Mutating a minibinder against a bacterial acylphosphatase

Target, bacterial acylphosphatase: MPTIATRRYLISGMVQGVGFRWFTQAEGNRLGVSGWVRNLPSGQVEAVARGTASQLDAFESMLRQGPDGAFVTDLHFSENSDDLTGLTSFEIRS

Starting binder: MSKEERRIMLVRQLKRILEAVRAGKKLGEPEKLVRLAVGHIERRFDRYGVKDEEAKNMVKNFLKENPKGDDKAVETLEKVIVELIKRFENQ

Modelled complex:
């Protein structure tokens, strides 16, 4: 049985003001990954995502590409214990 | 937003762009890095209502002098961004 995990991504670069959050939401929903994405005051994008390792690996690959106009210079993730219970889709948060 | 607040936000955004350019050098995509960084600078000039024609000309002249966007262009762009930051900090 595939294991469900939750990962927190911090995405750095020229990543705000380029439709990154909408891109992330669309890819999360397409891949069956639930979670949320927001812009940080630091200039980074933060995403928290729940899915199988296979789903999260695909999701991460899309984040590293980003939408047109984005230039991702770094992506870090960690295992995350946030309770995403009840969340069935991918959301944009403030 | 006041003129002073716009200036502060512009400087903050230019510093973020500079950090991204510096971090992006290791990725081996200088043409993309230059193109995207210049685009981000220009959008910030528009967003914060920059009227400073010399600052705009610094960016235009950089593009004319560095049409290929190679590694040397990335180094020059860093210097241009540093000078833009200094210019707006001193207003």
């Amino acid at each position: 049985m595939p294991t469900i995990a939750t990962r927190r991504y911090l995405i750095s670069g020229m990543v705000q003001g380029v439709g990154f959050r909408w891109f992330t939401q669309a890819e999360g929903n397409r891949l069956g990954v639930s979670g949320w994405v927001r812009n940080l005051p630091s200039g980074q994008v933060e995403a928290v995502a729940r899915g199988t390792a296979s789903q999260l690996d695909a999701f991460e690959s899309m984040l590293r590409q980003g939408p047109d106009g984005a230039f991702v210079t770094d992506l870090h993730f960690s295992e995350n214990s946030d309770d995403l219970t009840g969340l069935t889709s991918f959301e944009i948060r403030s | 937003m006041s003129k002073e607040e716009r200036r502060i936000m512009l400087v903050r955004q230019l510093k973020r762009i500079l950090e991204a350019v510096r971090a992006g050098k290791k990725l081996g995509e200088p043409e993309k890095l230059v193109r995207l960084a210049v685009g981000h600078i220009e959008r910030r000039f528009d967003r914060y209502g920059v009227k400073d024609e010399e600052a705009k000309n610094m960016v235009k002249n950089f593009l004319k002098e560095n049409p290929k966007g190679d590694d040397k262009a990335v180094e020059t762009l860093e210097k241009v961004i540093v000078e833009l930051i200094k210019r707006f900090e001193n207003q």

Everything said here about structures and binding comes from computational prediction rather than measurement.

1. The first variant was Gln13Asp, in helix 1 of the binder, where the glutamine made no persistent contact with the target. The mutation was favored by the calculation and became the running best. Asp13 made no persistent contact either, so the interface did not explain the gain. An effect on the binder's own charge balance was one possibility.

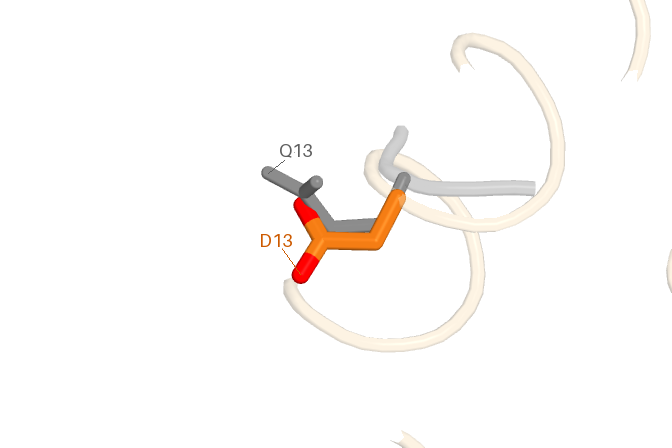
Gln13Asp, with the old side chain in gray and the new one in orange; target residues, blue in these close-ups, are too distant to appear here. Each close-up shows one of several predicted models, with close polar atoms joined by dashes; the description keeps to bonds found in a majority of the models.

2. Lys32Asp shortened a helix 2 side chain that lay against the target's Phe71, and reversed its charge. The calculation strongly disfavored it, and the binder could no longer be placed on the target with confidence. Lysine's long hydrocarbon stem can cover an aromatic ring, and a short carboxylate was probably a poor substitute.

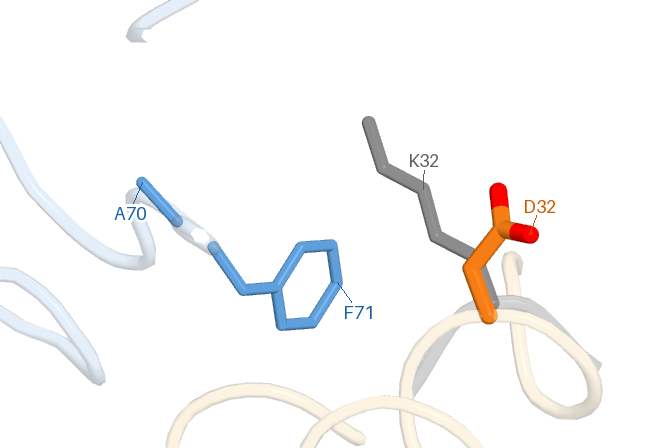
Lys32Asp with target residues Ala70 and Phe71.

3. Gly24, in helix 1, only grazed the target's Phe71 and Thr73, and Gly24Ala gave it a methyl group. This variant was heavily disfavored. Ala24 did pack against Phe71, so making a contact was no guarantee of improvement. The methyl may have crowded a close approach, or the backbone may have needed a conformation that comes easily only to glycine.

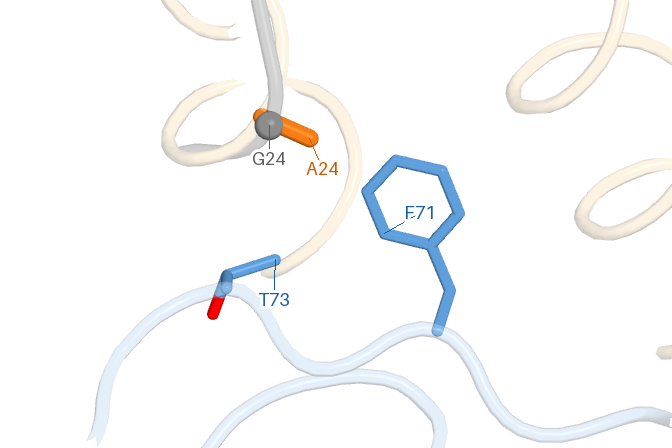
Gly24Ala beside the target's Phe71 and Thr73.

4. Ala20Leu enlarged a helix 1 residue that rested on the target's Gly13. The calculation disfavored it by a wide margin and gave no reliable binding arrangement. Because glycine has no side chain, Ala20 was effectively sitting on the target's backbone, and there was probably too little room for leucine.

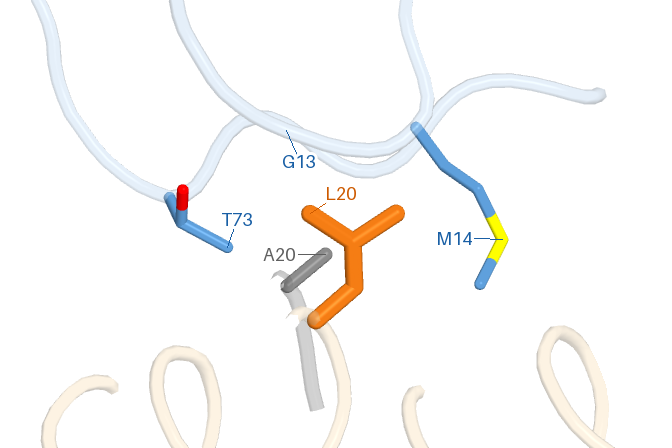
Ala20Leu with Gly13, Met14 and Thr73 of the target.

5. In helix 2, Leu36 touched the target's Gly69 and Phe71, and Leu36Val shortened it. The calculation favored this variant, which became the running best with Gln13Asp retained. Val36 kept those partners and added the target's Met14 and Ala70. Elsewhere, the binder's Ala20 reached Met14 and its Glu29 reached Phe71, while its Arg16 lost touch with the target's Gly43. The smaller side chain seemed to let the binder settle more snugly against the loops carrying Met14 and Phe71.

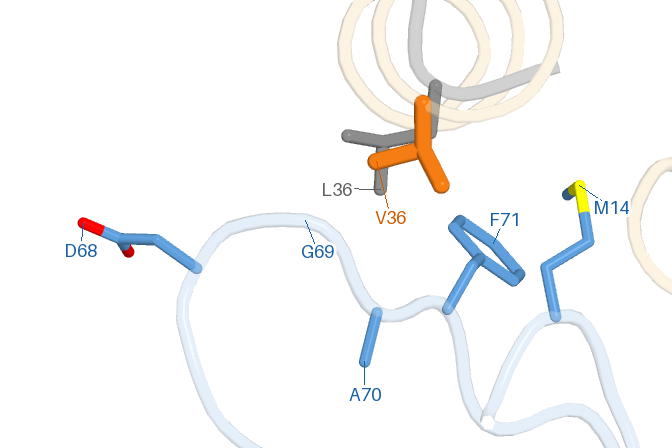
Leu36Val among target residues Met14, Asp68, Gly69, Ala70 and Phe71.

6. Asn61Arg introduced a positive charge in helix 3, at a position with no lasting target contact. The calculation was indifferent, and the running best stayed as it was. The arginine also found no partner on the target, consistent with a site away from the interface.

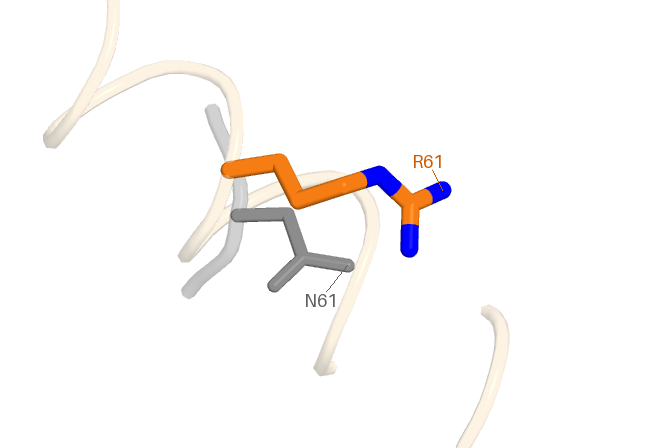
Asn61Arg, with no target residue near enough to be drawn.

7. Ala37, in helix 2, packed against the target's Met14, and Ala37Val added two methyl groups there. The result was strongly disfavored. Val37 still touched Met14 and gained no other partner, so the contacts alone did not account for the loss. A side chain branching so near the backbone may have been too bulky for the space, and valine is also less comfortable in a helix than alanine.

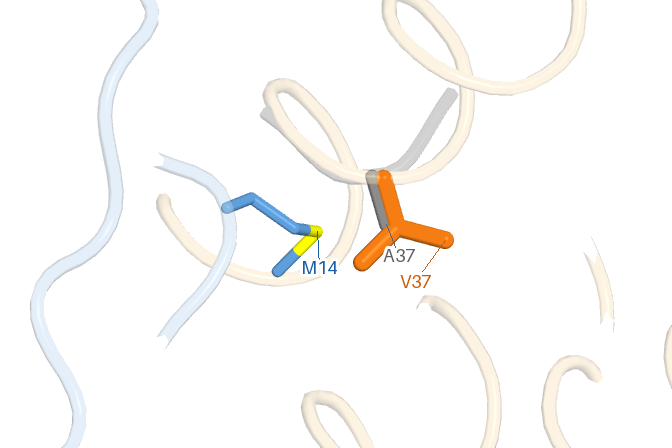
Ala37Val next to the target's Met14.

8. Ala23Lys put a long, charged side chain in helix 1, where the alanine met the target's Thr73. It was neither favored nor disfavored, and was not kept. Lys23 still lay against Thr73, suggesting an open edge of the interface from which the charged tip could reach solvent.

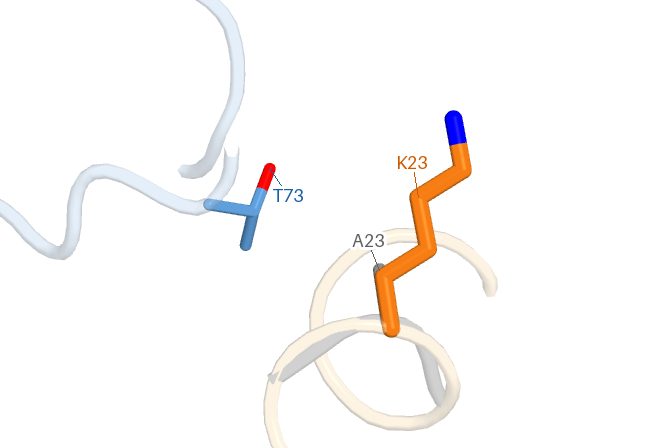
Ala23Lys and the target's Thr73.

9. Glu29, in the binder loop between the first two helices, leaned on the target's Phe71. Glu29Val replaced it with a small hydrophobic residue. The calculation rated this about level with the running best, which stood. Val29 maintained the Phe71 contact, so the negative charge appeared dispensable.

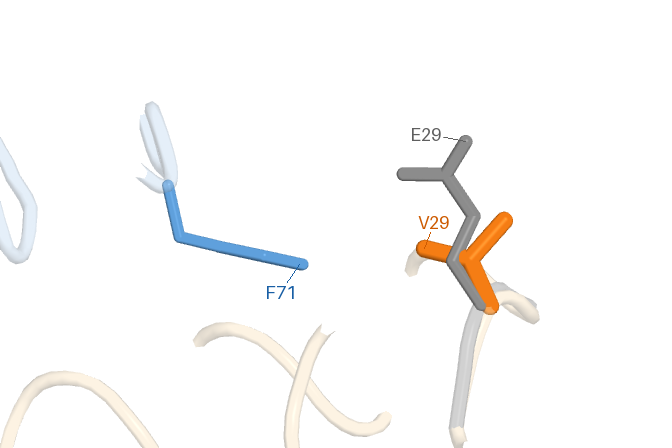
Glu29Val alongside the target's Phe71.

10. Glu29Trp placed a large aromatic ring at the same loop position, where the glutamate bordered the target's Phe71. This made no real difference to the calculation, and Glu29 remained. Trp29 touched Phe71, but the extra surface brought no predicted benefit. The position was probably too exposed for size or hydrophobicity to count for much.

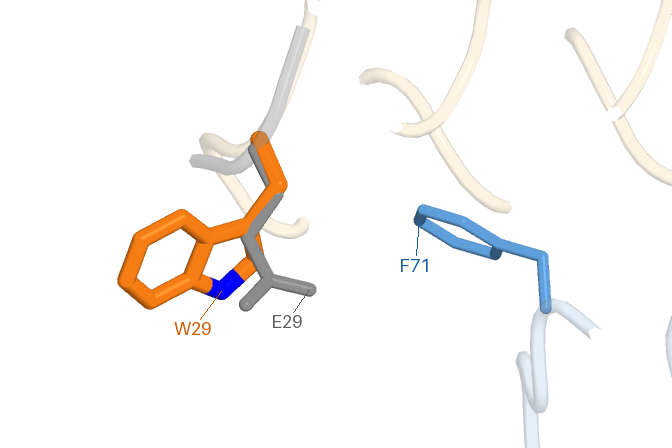
Glu29Trp alongside the target's Phe71.

11. Leu27, at the end of helix 1, spanned the target's Phe71 and Thr73. The Leu27Lys variant came out roughly even with the running best and was not carried forward. Lys27 held on to Phe71 but let go of Thr73. Its hydrocarbon stem presumably stood in for leucine against the ring, and the Thr73 contact seemed to matter little.

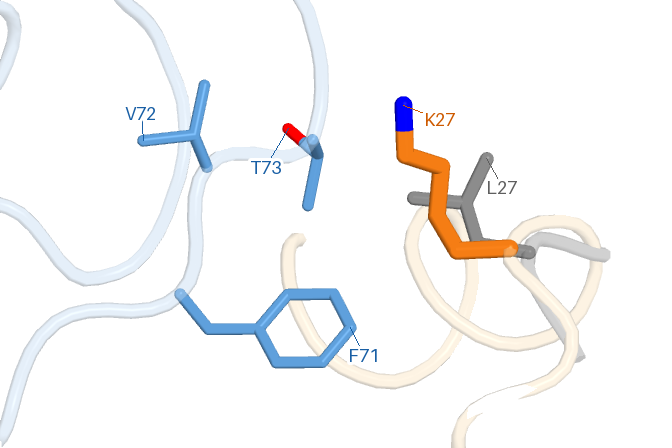
Leu27Lys with target residues Phe71, Val72 and Thr73.

12. In the running best, His40 of helix 2 packed against the target's Met14 and Val18 and hydrogen-bonded to the backbone of its Gly69. His40Ile substituted a purely nonpolar side chain. The calculation had no preference, so histidine stayed. Ile40 preserved the packing on Met14 and Val18 without the hydrogen bond, while the binder's Arg44 formed one to the backbone of the target's Gln16. Either the Gly69 bond was worth little, or hydrophobic packing and the new bond made up for it.

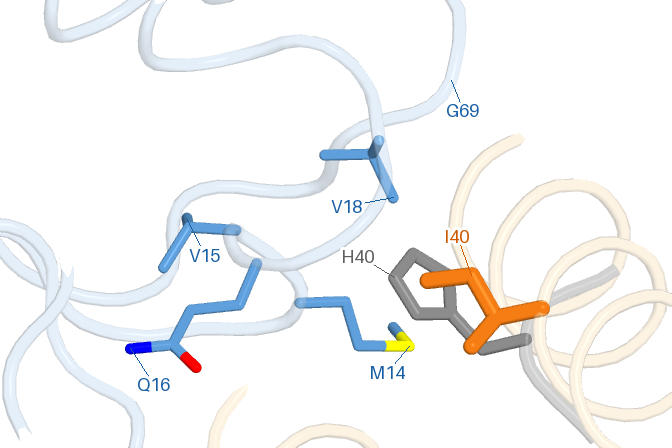
His40Ile among the target's Met14, Val15, Gln16, Val18 and Gly69.

13. Ala23Ile swapped the helix 1 alanine on the target's Thr73 for a bulky, branched residue. The outcome was essentially unchanged, as was the running best. Ile23 packed on Thr73, and a salt bridge appeared elsewhere, between the binder's Arg35 and the target's Asp68. Neither brought a net gain, and position 23 again seemed to have room to spare.

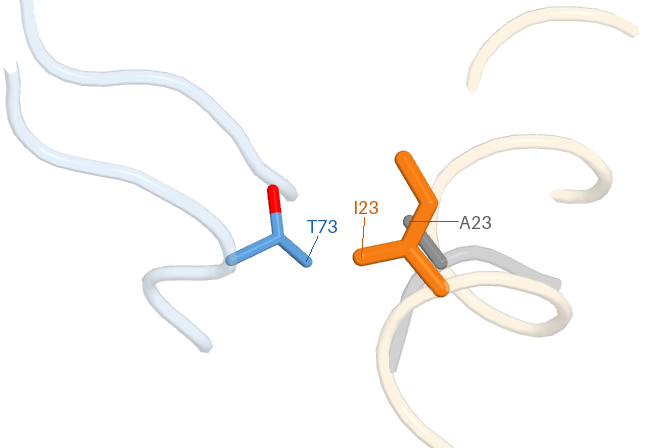
Ala23Ile and the target's Thr73.

14. Arg12Met removed a positive charge from helix 1, at a residue that had no regular partner on the target. The calculation disfavored it. Met12 had no such partner either, leaving the loss unexplained by contacts. The arginine may have helped stabilize the binder's own helix or contributed to longer-range electrostatics.

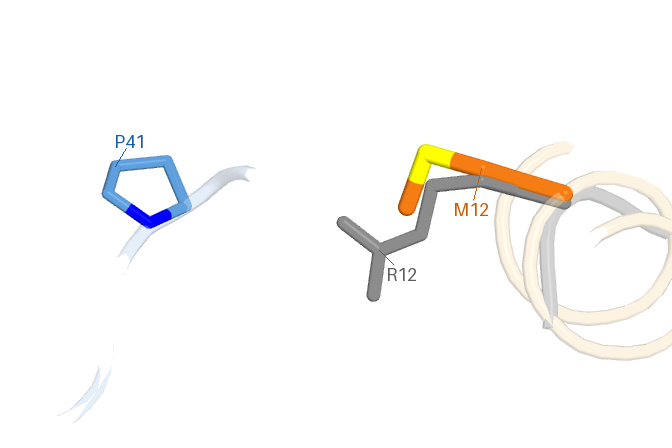
Arg12Met near the target's Pro41.

15. His40Glu put an acid in place of the histidine that touched the target's Met14 and Val18 and bonded to its Gly69 backbone. This variant was disfavored. Glu40 retained only Met14, and a new hydrogen bond from the binder's Arg35 to the backbone of the target's Asp68 did not compensate. Isoleucine had given up the Gly69 bond without penalty, so the likelier causes were the lost Val18 packing and a negative charge in largely nonpolar surroundings.

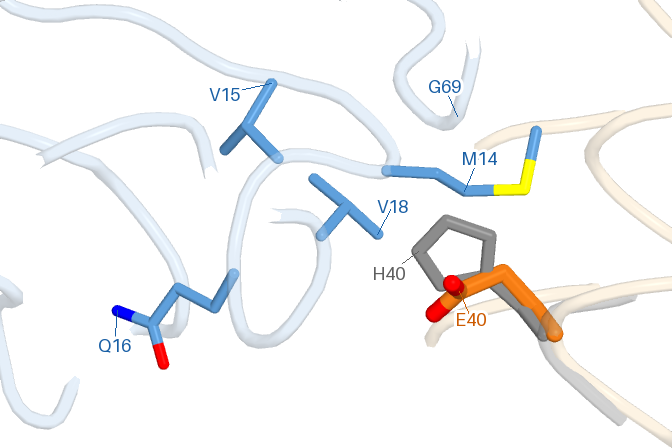
His40Glu among the target's Met14, Val15, Gln16, Val18 and Gly69.

16. Ala23Glu brought a negative charge to the helix 1 position facing the target's Thr73. The calculation treated it as neutral, and it was not adopted. Glu23 kept the Thr73 contact, as lysine had. Tolerance of either charge fitted a site largely open to solvent.

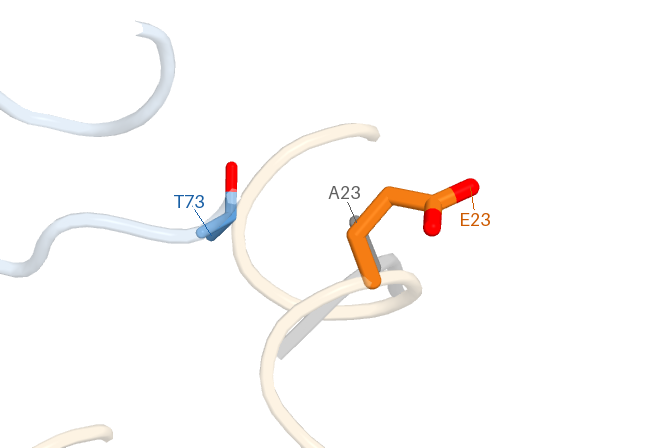
Ala23Glu and the target's Thr73.

17. Leu33, in helix 2, sat against the target's Phe71, and Leu33Tyr made it aromatic. The calculation came down heavily against this variant. Tyr33 still touched Phe71, but the binder's Glu29 lost that ring and its Val36 lost the target's Gly69 and Ala70. The binder's Arg16 meanwhile gained a hydrogen bond to the backbone of the target's Ser42. The larger side chain probably levered the binder away from the Phe71 loop, undoing part of the fit that had come with Val36.

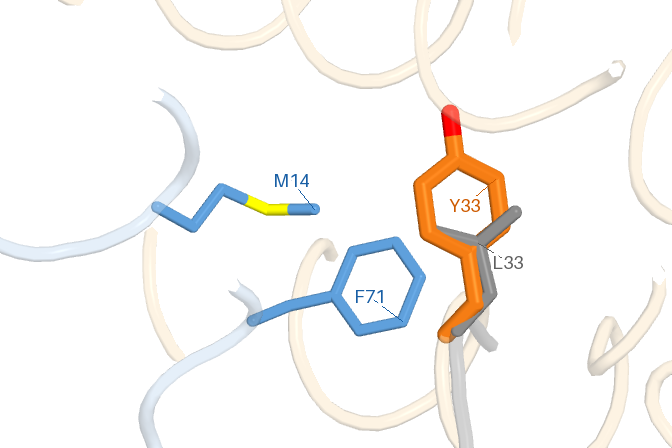
Leu33Tyr with the target's Met14 and Phe71.

18. Lys32Val replaced the helix 2 lysine lying on the target's Phe71 with a short, uncharged residue. It was strongly disfavored, and no convincing docked position emerged. Since both valine and aspartate had this effect, an unwelcome negative charge could not be the whole explanation. Both lacked lysine's reach and its positive charge, either of which could have mattered beside an aromatic ring.

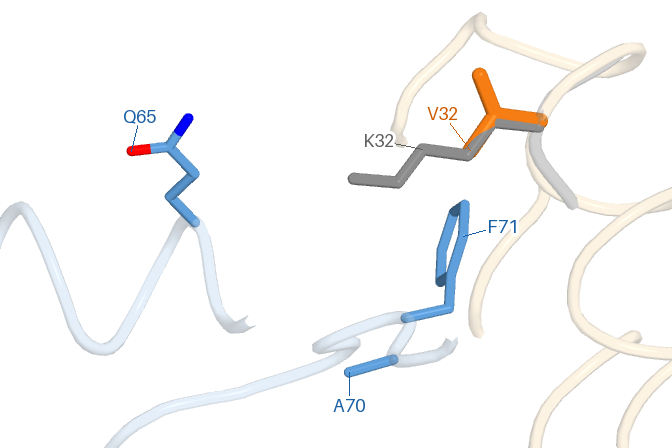
Lys32Val laid onto the earlier design's pose, with target residues Gln65, Ala70 and Phe71.

19. Ala23Val set a compact, branched side chain where the helix 1 alanine touched the target's Thr73. The calculation neither favored nor disfavored it, and the running best was unchanged. Val23 packed on Thr73 like every other residue tried there, which suggested that this contact asked little of the side chain.

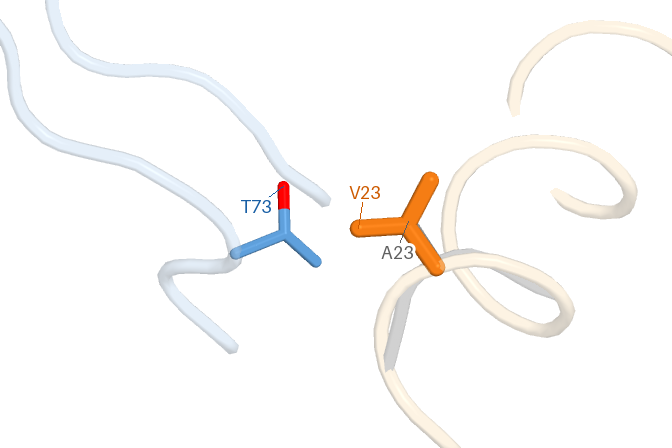
Ala23Val and the target's Thr73.

The best design overall was variant 5, carrying Gln13Asp and Leu36Val. The calculation strongly favored it over the starting binder and modelled its interface with confidence.

Final binder: MSKEERRIMLVRDLKRILEAVRAGKKLGEPEKLVRVAVGHIERRFDRYGVKDEEAKNMVKNFLKENPKGDDKAVETLEKVIVELIKRFENQ

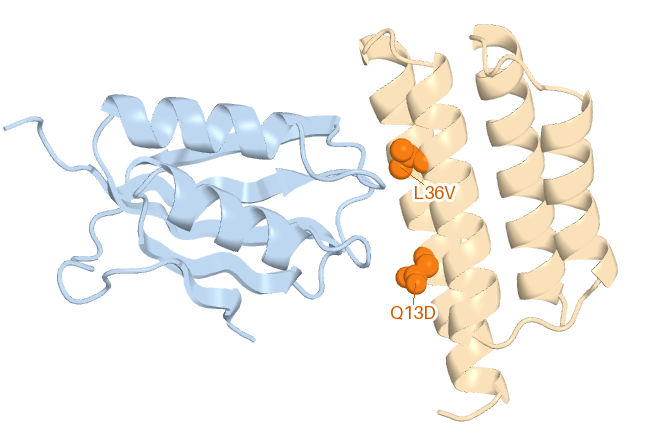
The final complex, with the target in pale blue, the binder in pale orange and the mutated side chains, Asp13 and Val36, as orange spheres.

For this target, the predictions favored a close, mostly nonpolar fit around its Met14 and Phe71. The binder's Leu27, Glu29, Lys32 and Leu33 gathered around Phe71, its Ala20, Ala37 and His40 met Met14, and Val36 bridged the two. The binder's Arg16 added a hydrogen bond to the backbone of the target's Pro41, though it was never mutated.

At the center, the calculation preferred small binder side chains: alanine at 20 and 37, glycine at 24, valine over leucine at 36, and leucine over tyrosine at 33. Position 32 did best with the long, positively charged lysine. Position 40 accepted histidine or isoleucine, both of which reached the target's Val18. Position 23 took charged and hydrophobic residues alike, 29 accepted valine or tryptophan, and 27 tolerated lysine, all without gain. Outside the contact surface, Arg12 and Asp13 were preferred for reasons the contacts did not reveal. The changes that the predictions argued against most clearly were added bulk at 20, 24, 33 or 37 and a short side chain at 32, followed by glutamate at 40 and methionine at 12.